# Designing a minibinder for a GIY-YIG nuclease superfamily protein

The target is a GIY-YIG nuclease superfamily protein, or possibly one domain of it, from an unclassified Candidatus Omnitrophota organism. Its binding site combines exposed hydrophobic side chains, charged helical surfaces, a strand and a lysine-rich N-terminal loop.

Target sequence: MKKIKRKACFHVYILQCKNGTYYTGFTNDLKRRFKEHSTGRGARFLRGKGPFKLVYAKRYAYFLSAMRAERDVKKMSRKQKERLVAEHGNQSGMRLKG

Starting binder, 75 residues: SEELIESVFELGGIANLLIKAPGDKELQKQMRKLLRKVIKKFGKKALRKAIMKELGDDPDKMPFMNVVMKFLKAQ

Here is the predicted structure of the unmutated complex.
């Protein structure tokens, strides 16, 4: 009974920095990558800008789809990204407990 | 160039499949065929730069870059 690790889900995600700046990324392991960013071992752009909040994540089954999506999100204006983040909270069922 | 960037993404996709099945001769053939096509259109130097730019700045993309670069060097 040995499971071969399947082709993973890929994620395209947005982090919000302490100063409100957005960062768009691509990963095959969202938890690991978030930890790397949070401990200073991630993207150089993020150095000194923590703590971070994961404000958007979307899963993709295929490499090509994820790469295209990341490029599209990186091209978005701040307002477009804000809309994406707002829609993510509504769609994913990620609601504040109330 | 948009077309060159898309070609790099396609090469990365084949690399992803080759990581899971490195001895797959059909995937190897597809990689070489696409590389030859892109080299003919854009040149090897431009393709190398685009691969490094699109796949080289992120550790989560590096395994795909490494596979693509291995095949590119053999061209």
């Amino acid at each position: 009974m040995k499971k071969i690790k399947r082709k993973a889900c890929f994620h395209v995600y947005i982090l919000q920095c302490k100063n409100g700046t957005y960062y768009t990324g691509f990963t095959n392991d969202l938890k690991r990558r978030f930890k790397e960013h949070s401990t200073g071992r991630g993207a150089r752009f993020l150095r000194g800008k923590g703590p971070f909040k994961l404000v958007y994540a979307k899963r993709y089954a295929y490499f090509l789809s994820a790469m295209r999506a990341e490029r599209d999100v990186k091209k978005m204006s701040r307002k477009q990204k804000e809309r994406l983040v707002a829609e993510h909270g509504n769609q994913s069922g990620m609601r504040l407990k109330g | 160039s948009e077309e060159l960037i898309e070609s790099v993404f396609e090469l990365g996709g084949i690399a992803n499949l080759l990581i899971k099945a490195p001895g797959d001769k059909e995937l190897q053939k597809q990689m070489r065929k696409l590389l030859r096509k892109v080299i003919k259109k854009f040149g090897k130097k431009a393709l190398r730069k685009a691969i490094m730019k699109e796949l080289g700045d992120d550790p989560d993309k590096m395994p795909f870059m490494n596979v693509v670069m291995k095949f590119l060097k053999a061209q």

Every structure and outcome here is a computational prediction, untested by experiment. Each variant is built on the current lead, the best design so far, and compared with it. Mutated residues always belong to the binder, and the residues they contact belong to the target.

## The first helix and its surroundings

We begin with Gly13Asp and Lys20Gln. Gly13 grazes the target's Phe63, while Lys20 brushes Lys7 and Ala8. The predicted outcome is improved binding, and this variant becomes the current lead. Asp13 rests on Leu64, Gln20 lies lightly against Lys3, Ile4 and Lys5, and the binder's Leu17 reaches Ile4. A more negative helix plausibly suits this basic loop, though neither mutation can be credited alone.

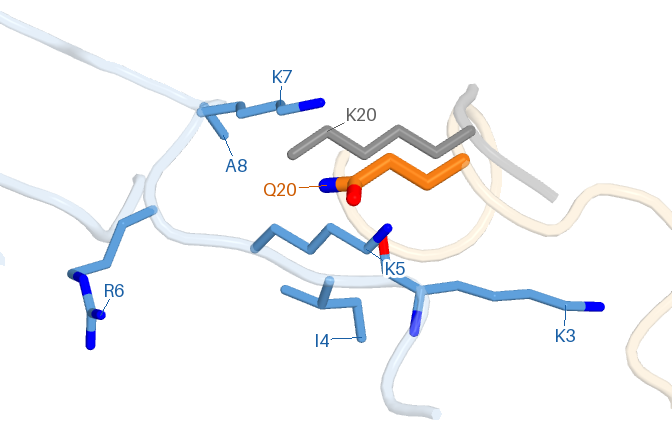
Lys20Gln beside target residues Lys3 to Ala8, with the old side chain gray, the new one orange and the target's residues blue. Throughout, dashed lines are the polar contacts of just the one model drawn; a bond that most other predictions lack is treated as absent in the text.

Glu10 only skims the target's Leu64. In a word, the prediction for Glu10Asn is neutral, so the lead stays. Asn10 makes the same glancing contact, suggesting that little depends on this side chain.

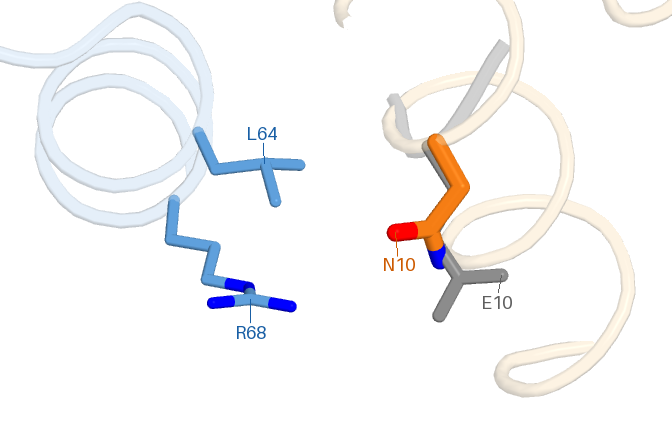
Glu10Asn near the target's Leu64 and Arg68.

Asp13Met and Asp58Tyr replace a residue resting on Leu64 and a loop residue salt-bridged to Arg33. Applied to the lead, they strongly disfavor predicted binding and are dropped. Met13 lies against Phe63 and Leu64, and Tyr58 against Lys74. Losing negative charge near a basic target, or adding bulk, could be responsible.

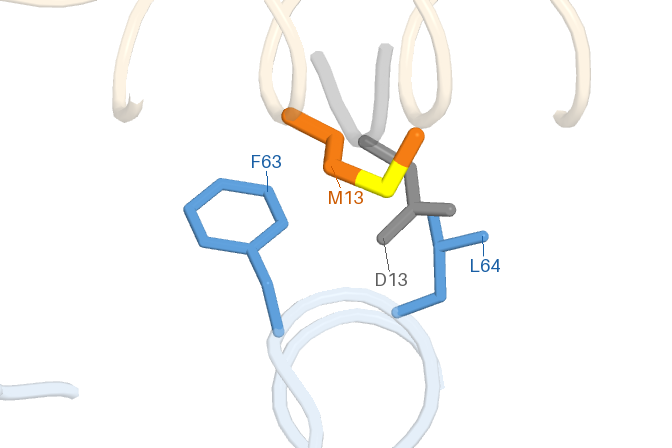
Asp13Met with the target's Phe63 and Leu64.

Asp13Glu and Gln20Glu alter the contact with Leu64 and the light touch on the N-terminal loop. In the model, this variant looks neither better nor worse than the lead, which stands. Glu13 hydrogen-bonds to the backbone of Phe63 and Leu64, while Glu20 just reaches Lys5. Either acidic residue appears acceptable at position 13.

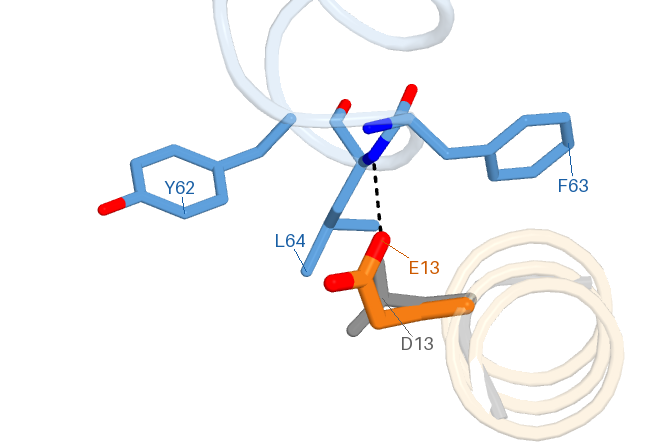
Asp13Glu beside the target's Tyr62, Phe63 and Leu64.

Asn16 sits against the target's Phe63. Were the binder to take on Asn16Ser, binding would be expected to improve, so this becomes the lead. Ser16 keeps the contact, the binder's Asp13 now hydrogen-bonds to the Phe63 backbone, and Glu10 settles onto Leu64, although Asp58 loses its salt bridge to Arg33. The smaller side chain may let the helix seat more closely.

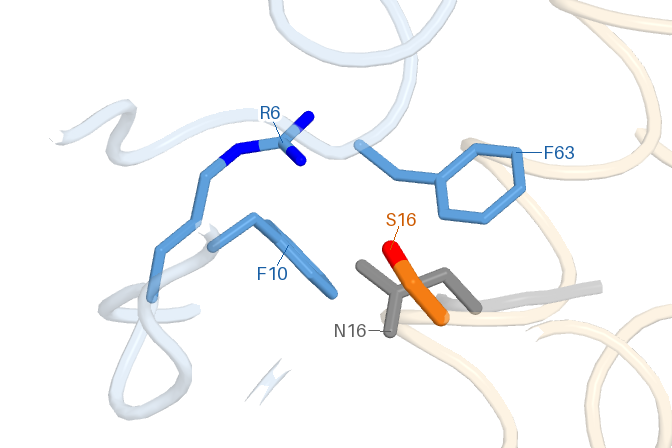
Asn16Ser with the target's Arg6, Phe10 and Phe63.

Leu17 now leans on the target's Arg6. The model says Leu17Glu leaves the interface about as strong, and the lead is unchanged. Glu17 contacts Lys5 and hydrogen-bonds to the Arg6 backbone, but the binder's Gln20 loses a backbone hydrogen bond and Phe9 leaves Leu64. Gains and losses seem to cancel.

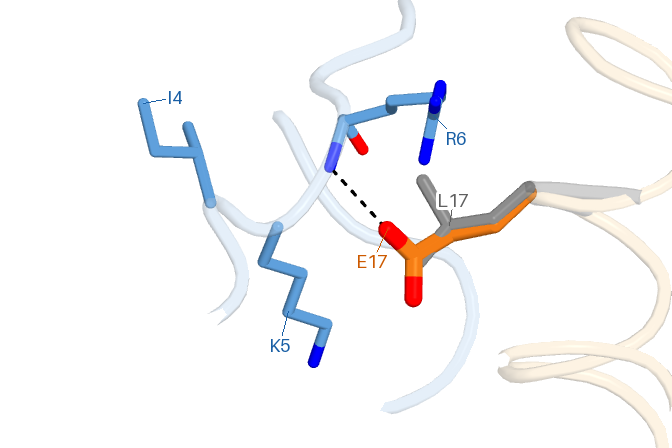
Leu17Glu alongside the target's Ile4, Lys5 and Arg6.

## The fourth helix and the aromatic patch

Pro59Phe changes a proline that rests on the target's Arg33. The predicted outcome is a decline, so Pro59 stays. Despite its size, Phe59 only grazes Arg32 and Arg33. Proline often suits the start of a helix, and here it may also position the neighboring interface residues.

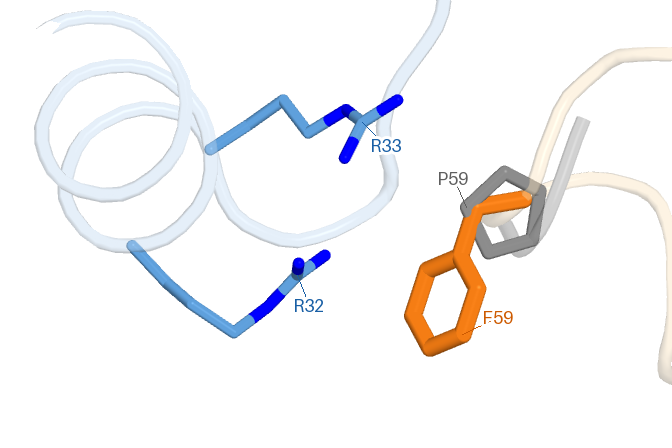
Pro59Phe near the target's Arg32 and Arg33.

Lys61 lies across the target's Phe26 and Met67 and forms a salt bridge with Glu70. Summed up briefly, Lys61Asn is predicted to be much worse, and it is discarded. The model finds no reliable binding arrangement. Asparagine probably cannot replace either the long hydrocarbon stem or the charged tip of lysine.

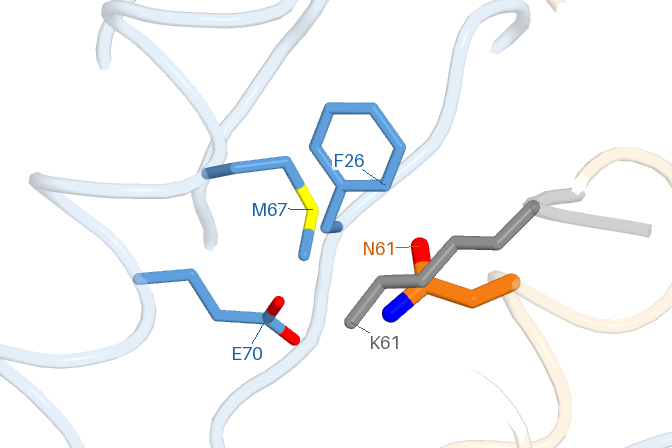
Lys61Asn with the target's Phe26, Met67 and Glu70.

Back on the first helix, Gly12 barely reaches the target's Phe63. Applied to the lead, Gly12Ile disfavors computed binding and is not kept. Ile12 does press on Phe63, but the binder's Phe9 loses Met67 and Glu10 loses Leu64. The branched side chain may wedge the helix away, so a new hydrophobic contact can cost more than it brings.

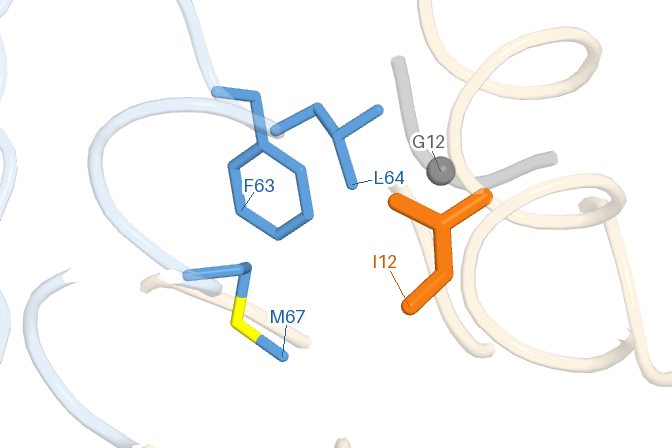
Gly12Ile facing the target's Phe63, Leu64 and Met67.

Leu27Gln and Phe64Tyr change residues that touch, respectively, the target's Ile4 and its Phe10 and Phe63. This variant looks level with the lead in predicted binding, so neither is adopted. Both replacements keep the same partners, and the aromatic patch apparently has room for tyrosine's hydroxyl.

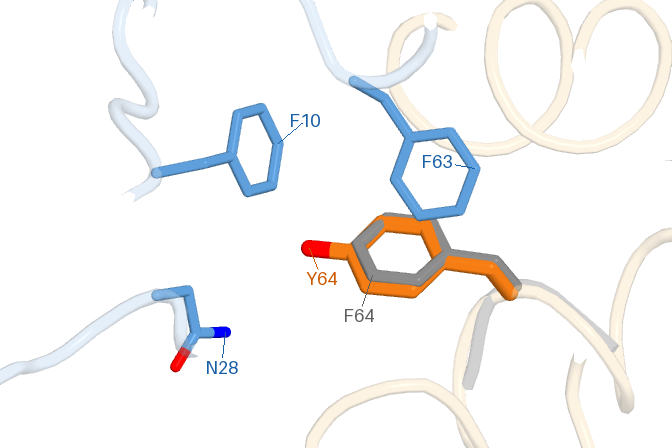
Phe64Tyr with the target's Phe10, Asn28 and Phe63.

Phe9 spreads over the target's Leu64, Met67, Arg68 and Arg71. Were the binder to take on Phe9Glu, the expected result would be a large loss of binding, so Phe9 remains. Glu9 forms salt bridges with both arginines but leaves Leu64, and the binder's Glu6 loses its bridge to Arg68. Exposed ion pairs seem a poor exchange for a ring covering nonpolar surface, which includes the arginine stems.

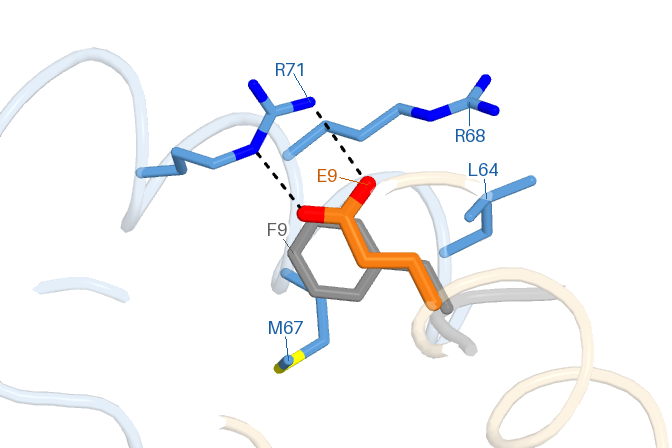
Phe9Glu among the target's Leu64, Met67, Arg68 and Arg71.

## The target's N-terminal loop and strand

Leu17Asn and Leu27Gln replace leucines touching Arg6 and Ile4, respectively. The model says the interface holds about steady, and the lead stays. Asn17 hydrogen-bonds to the backbone of both residues, while Gln27 only brushes them. This loop seems to accept polar and nonpolar partners alike.

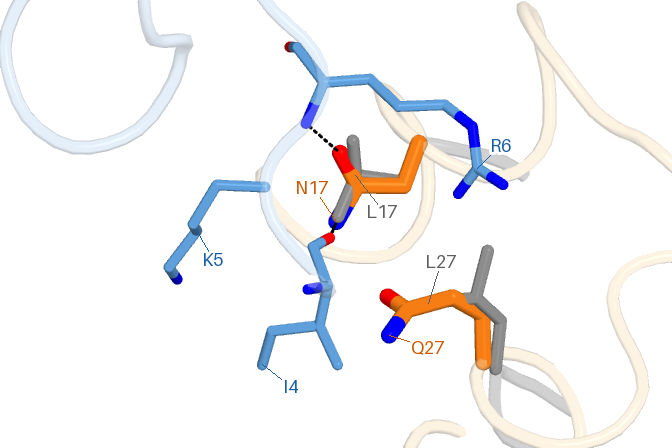
Leu17Asn and Leu27Gln by the target's Ile4, Lys5 and Arg6.

Next come Leu17Glu and Asp58Asn together. Leu17 rests on Arg6, and Asp58 sits near the like-charged Glu70. The predicted outcome is an improvement, and both mutations enter the lead. Glu17 adds a salt bridge and a backbone hydrogen bond with Arg6, while Asn58 hydrogen-bonds to the Phe26 backbone. Since Leu17Glu alone is neutral, Asp58Asn probably makes the difference, at least in this pairing, by trading repulsion for a hydrogen bond.

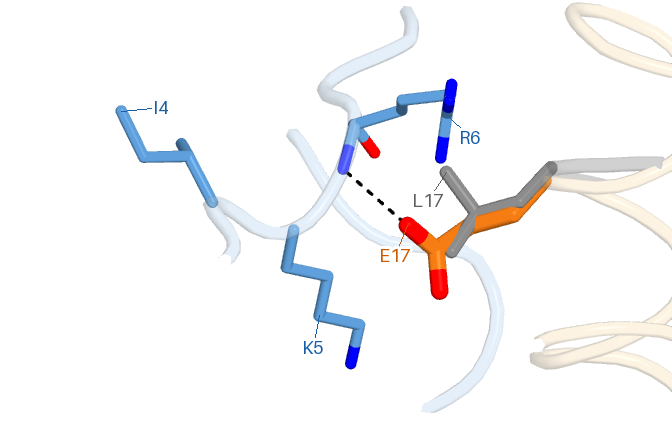
Leu17Glu next to the target's Ile4, Lys5 and Arg6.

Glu6Asp shortens a residue salt-bridged to Arg68, and Asp60Asn neutralizes one that bridges to Arg32 and hydrogen-bonds to Thr27. In brief, the prediction is far worse, and the pair is dropped. Asp6 keeps its bridge, whereas Asn60 offers Arg32 only a hydrogen bond, and the binder's Pro59 slips off Arg33. The lost charge is the likelier cause, though it is not isolated.

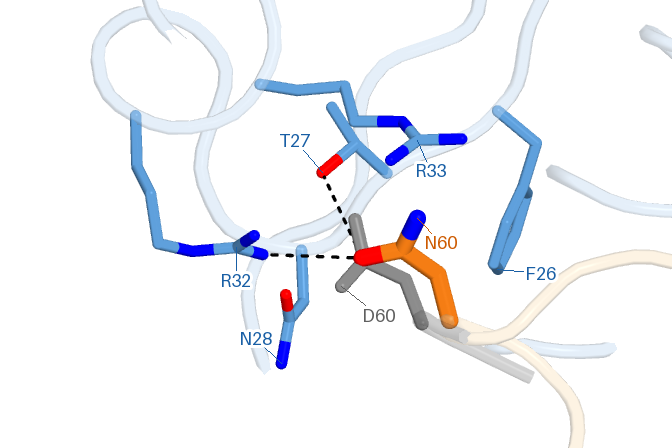
Asp60Asn with the target's Phe26, Thr27, Asn28, Arg32 and Arg33.

Asn58Leu and Asp60Asn change the residues bonded to the Phe26 backbone and to Thr27 and Arg32. Applied to the lead, they sharply disfavor predicted binding and are set aside. No dependable model of the complex emerges. Asp60Asn is shared with the previous variant, strengthening the suspicion that its charge matters, but leucine's inability to form a side-chain hydrogen bond may contribute.

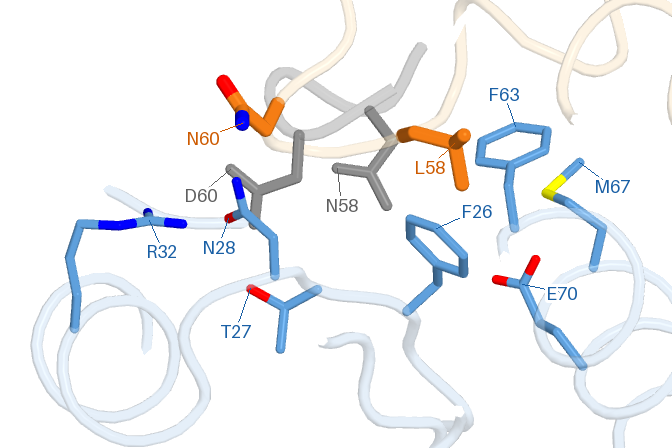
Asp60Asn and Asn58Leu, laid onto the earlier design's pose, near the target's Phe26, Thr27, Arg32 and Glu70.

## The exposed rim and the phenylalanine pair

Asp24Ser and Phe64Tyr alter a residue salt-bridged to Lys3 and Arg6 and the ring against the target's Phe10 and Phe63. The modelled variant looks no better or worse, so the lead stands. Ser24 makes no lasting contact, and Tyr64 keeps both aromatic partners. The lost bridges are probably exposed enough to be dispensable.

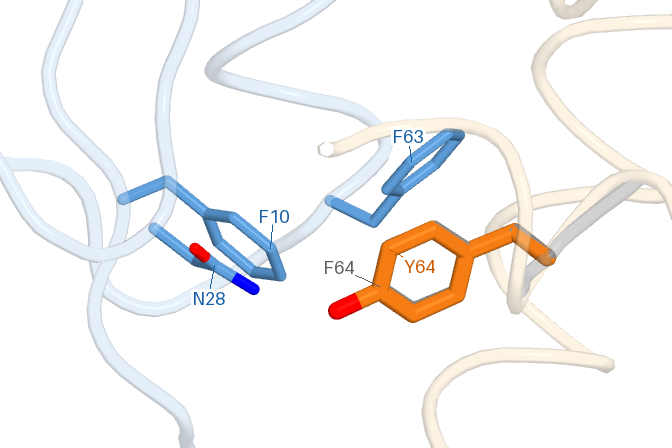
Phe64Tyr against the target's Phe10, Asn28 and Phe63.

Glu17 and Asp24 both form salt bridges with the target's Arg6. Were the binder to take on Glu17Leu and Asp24Ser, predicted binding would hardly change, so the lead is retained. Ser24 loses contact, Leu17 lies on Ile4 and Arg6, and the binder's Asp13 switches its bridge from Lys5 to Arg6. The loop appears to compensate by exchanging partners.

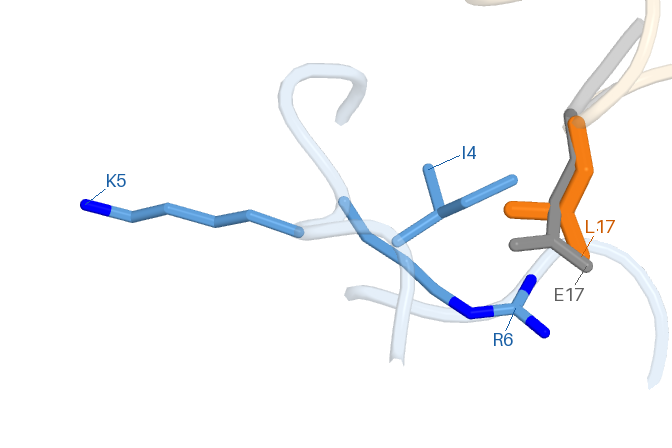
Glu17Leu beside the target's Ile4, Lys5 and Arg6.

Glu10Lys and Phe64His change the residues touching Leu64 and the target's phenylalanine pair. The model says the interface stays about as strong, and neither is carried forward. Lys10 still reaches Leu64, despite the nearby positive Arg68, and His64 keeps Phe10 and Phe63. A smaller, more polar ring seems sufficient.

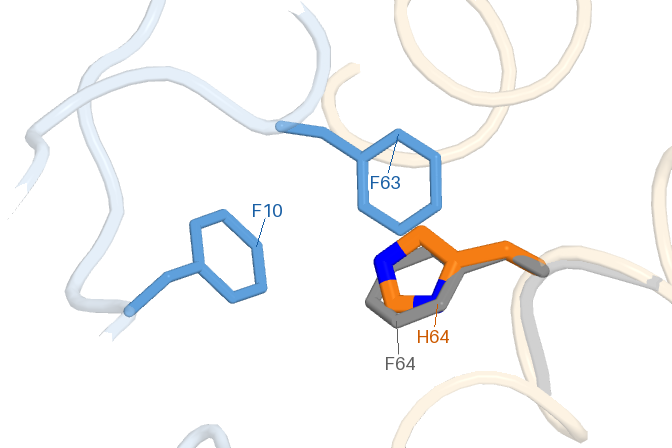
Phe64His with the target's Phe10 and Phe63.

## The whole interface

The best design carries Gly13Asp, Asn16Ser, Leu17Glu, Lys20Gln and Asp58Asn. Its interface is confidently modelled, and its predicted binding is far better than that of the start.

Final binder: SEELIESVFELGDIASELIQAPGDKELQKQMRKLLRKVIKKFGKKALRKAIMKELGDNPDKMPFMNVVMKFLKAQ

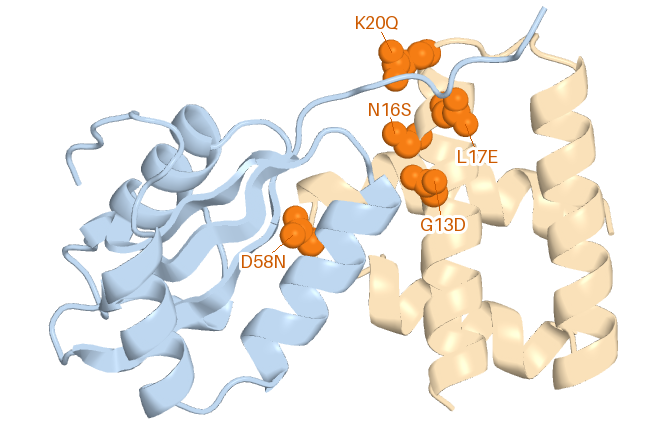
The final complex, with the target pale blue, the binder pale orange and side chains that differ from the start shown as orange spheres.

The predictions favor a binder anchored by Phe9, covering the target's Met67 and neighboring arginine stems, and by Lys61, crossing Phe26 and Met67 to reach Glu70. Around the strand they favor Pro59, a neutral hydrogen-bonding Asn58 and, on evidence from paired mutations, a negative Asp60. Near the target's Phe63, they prefer small residues, Gly12 and Ser16, with an acidic side chain at 13.

Binder positions 10, 17, 24 and 27 look tolerant, and 64 accepts each aromatic ring tried. The predictions argue against bulk at 12 or 59, against shortening and neutralizing Lys61, probably against neutralizing Asp60, and against giving up the Phe9 ring to gain salt bridges.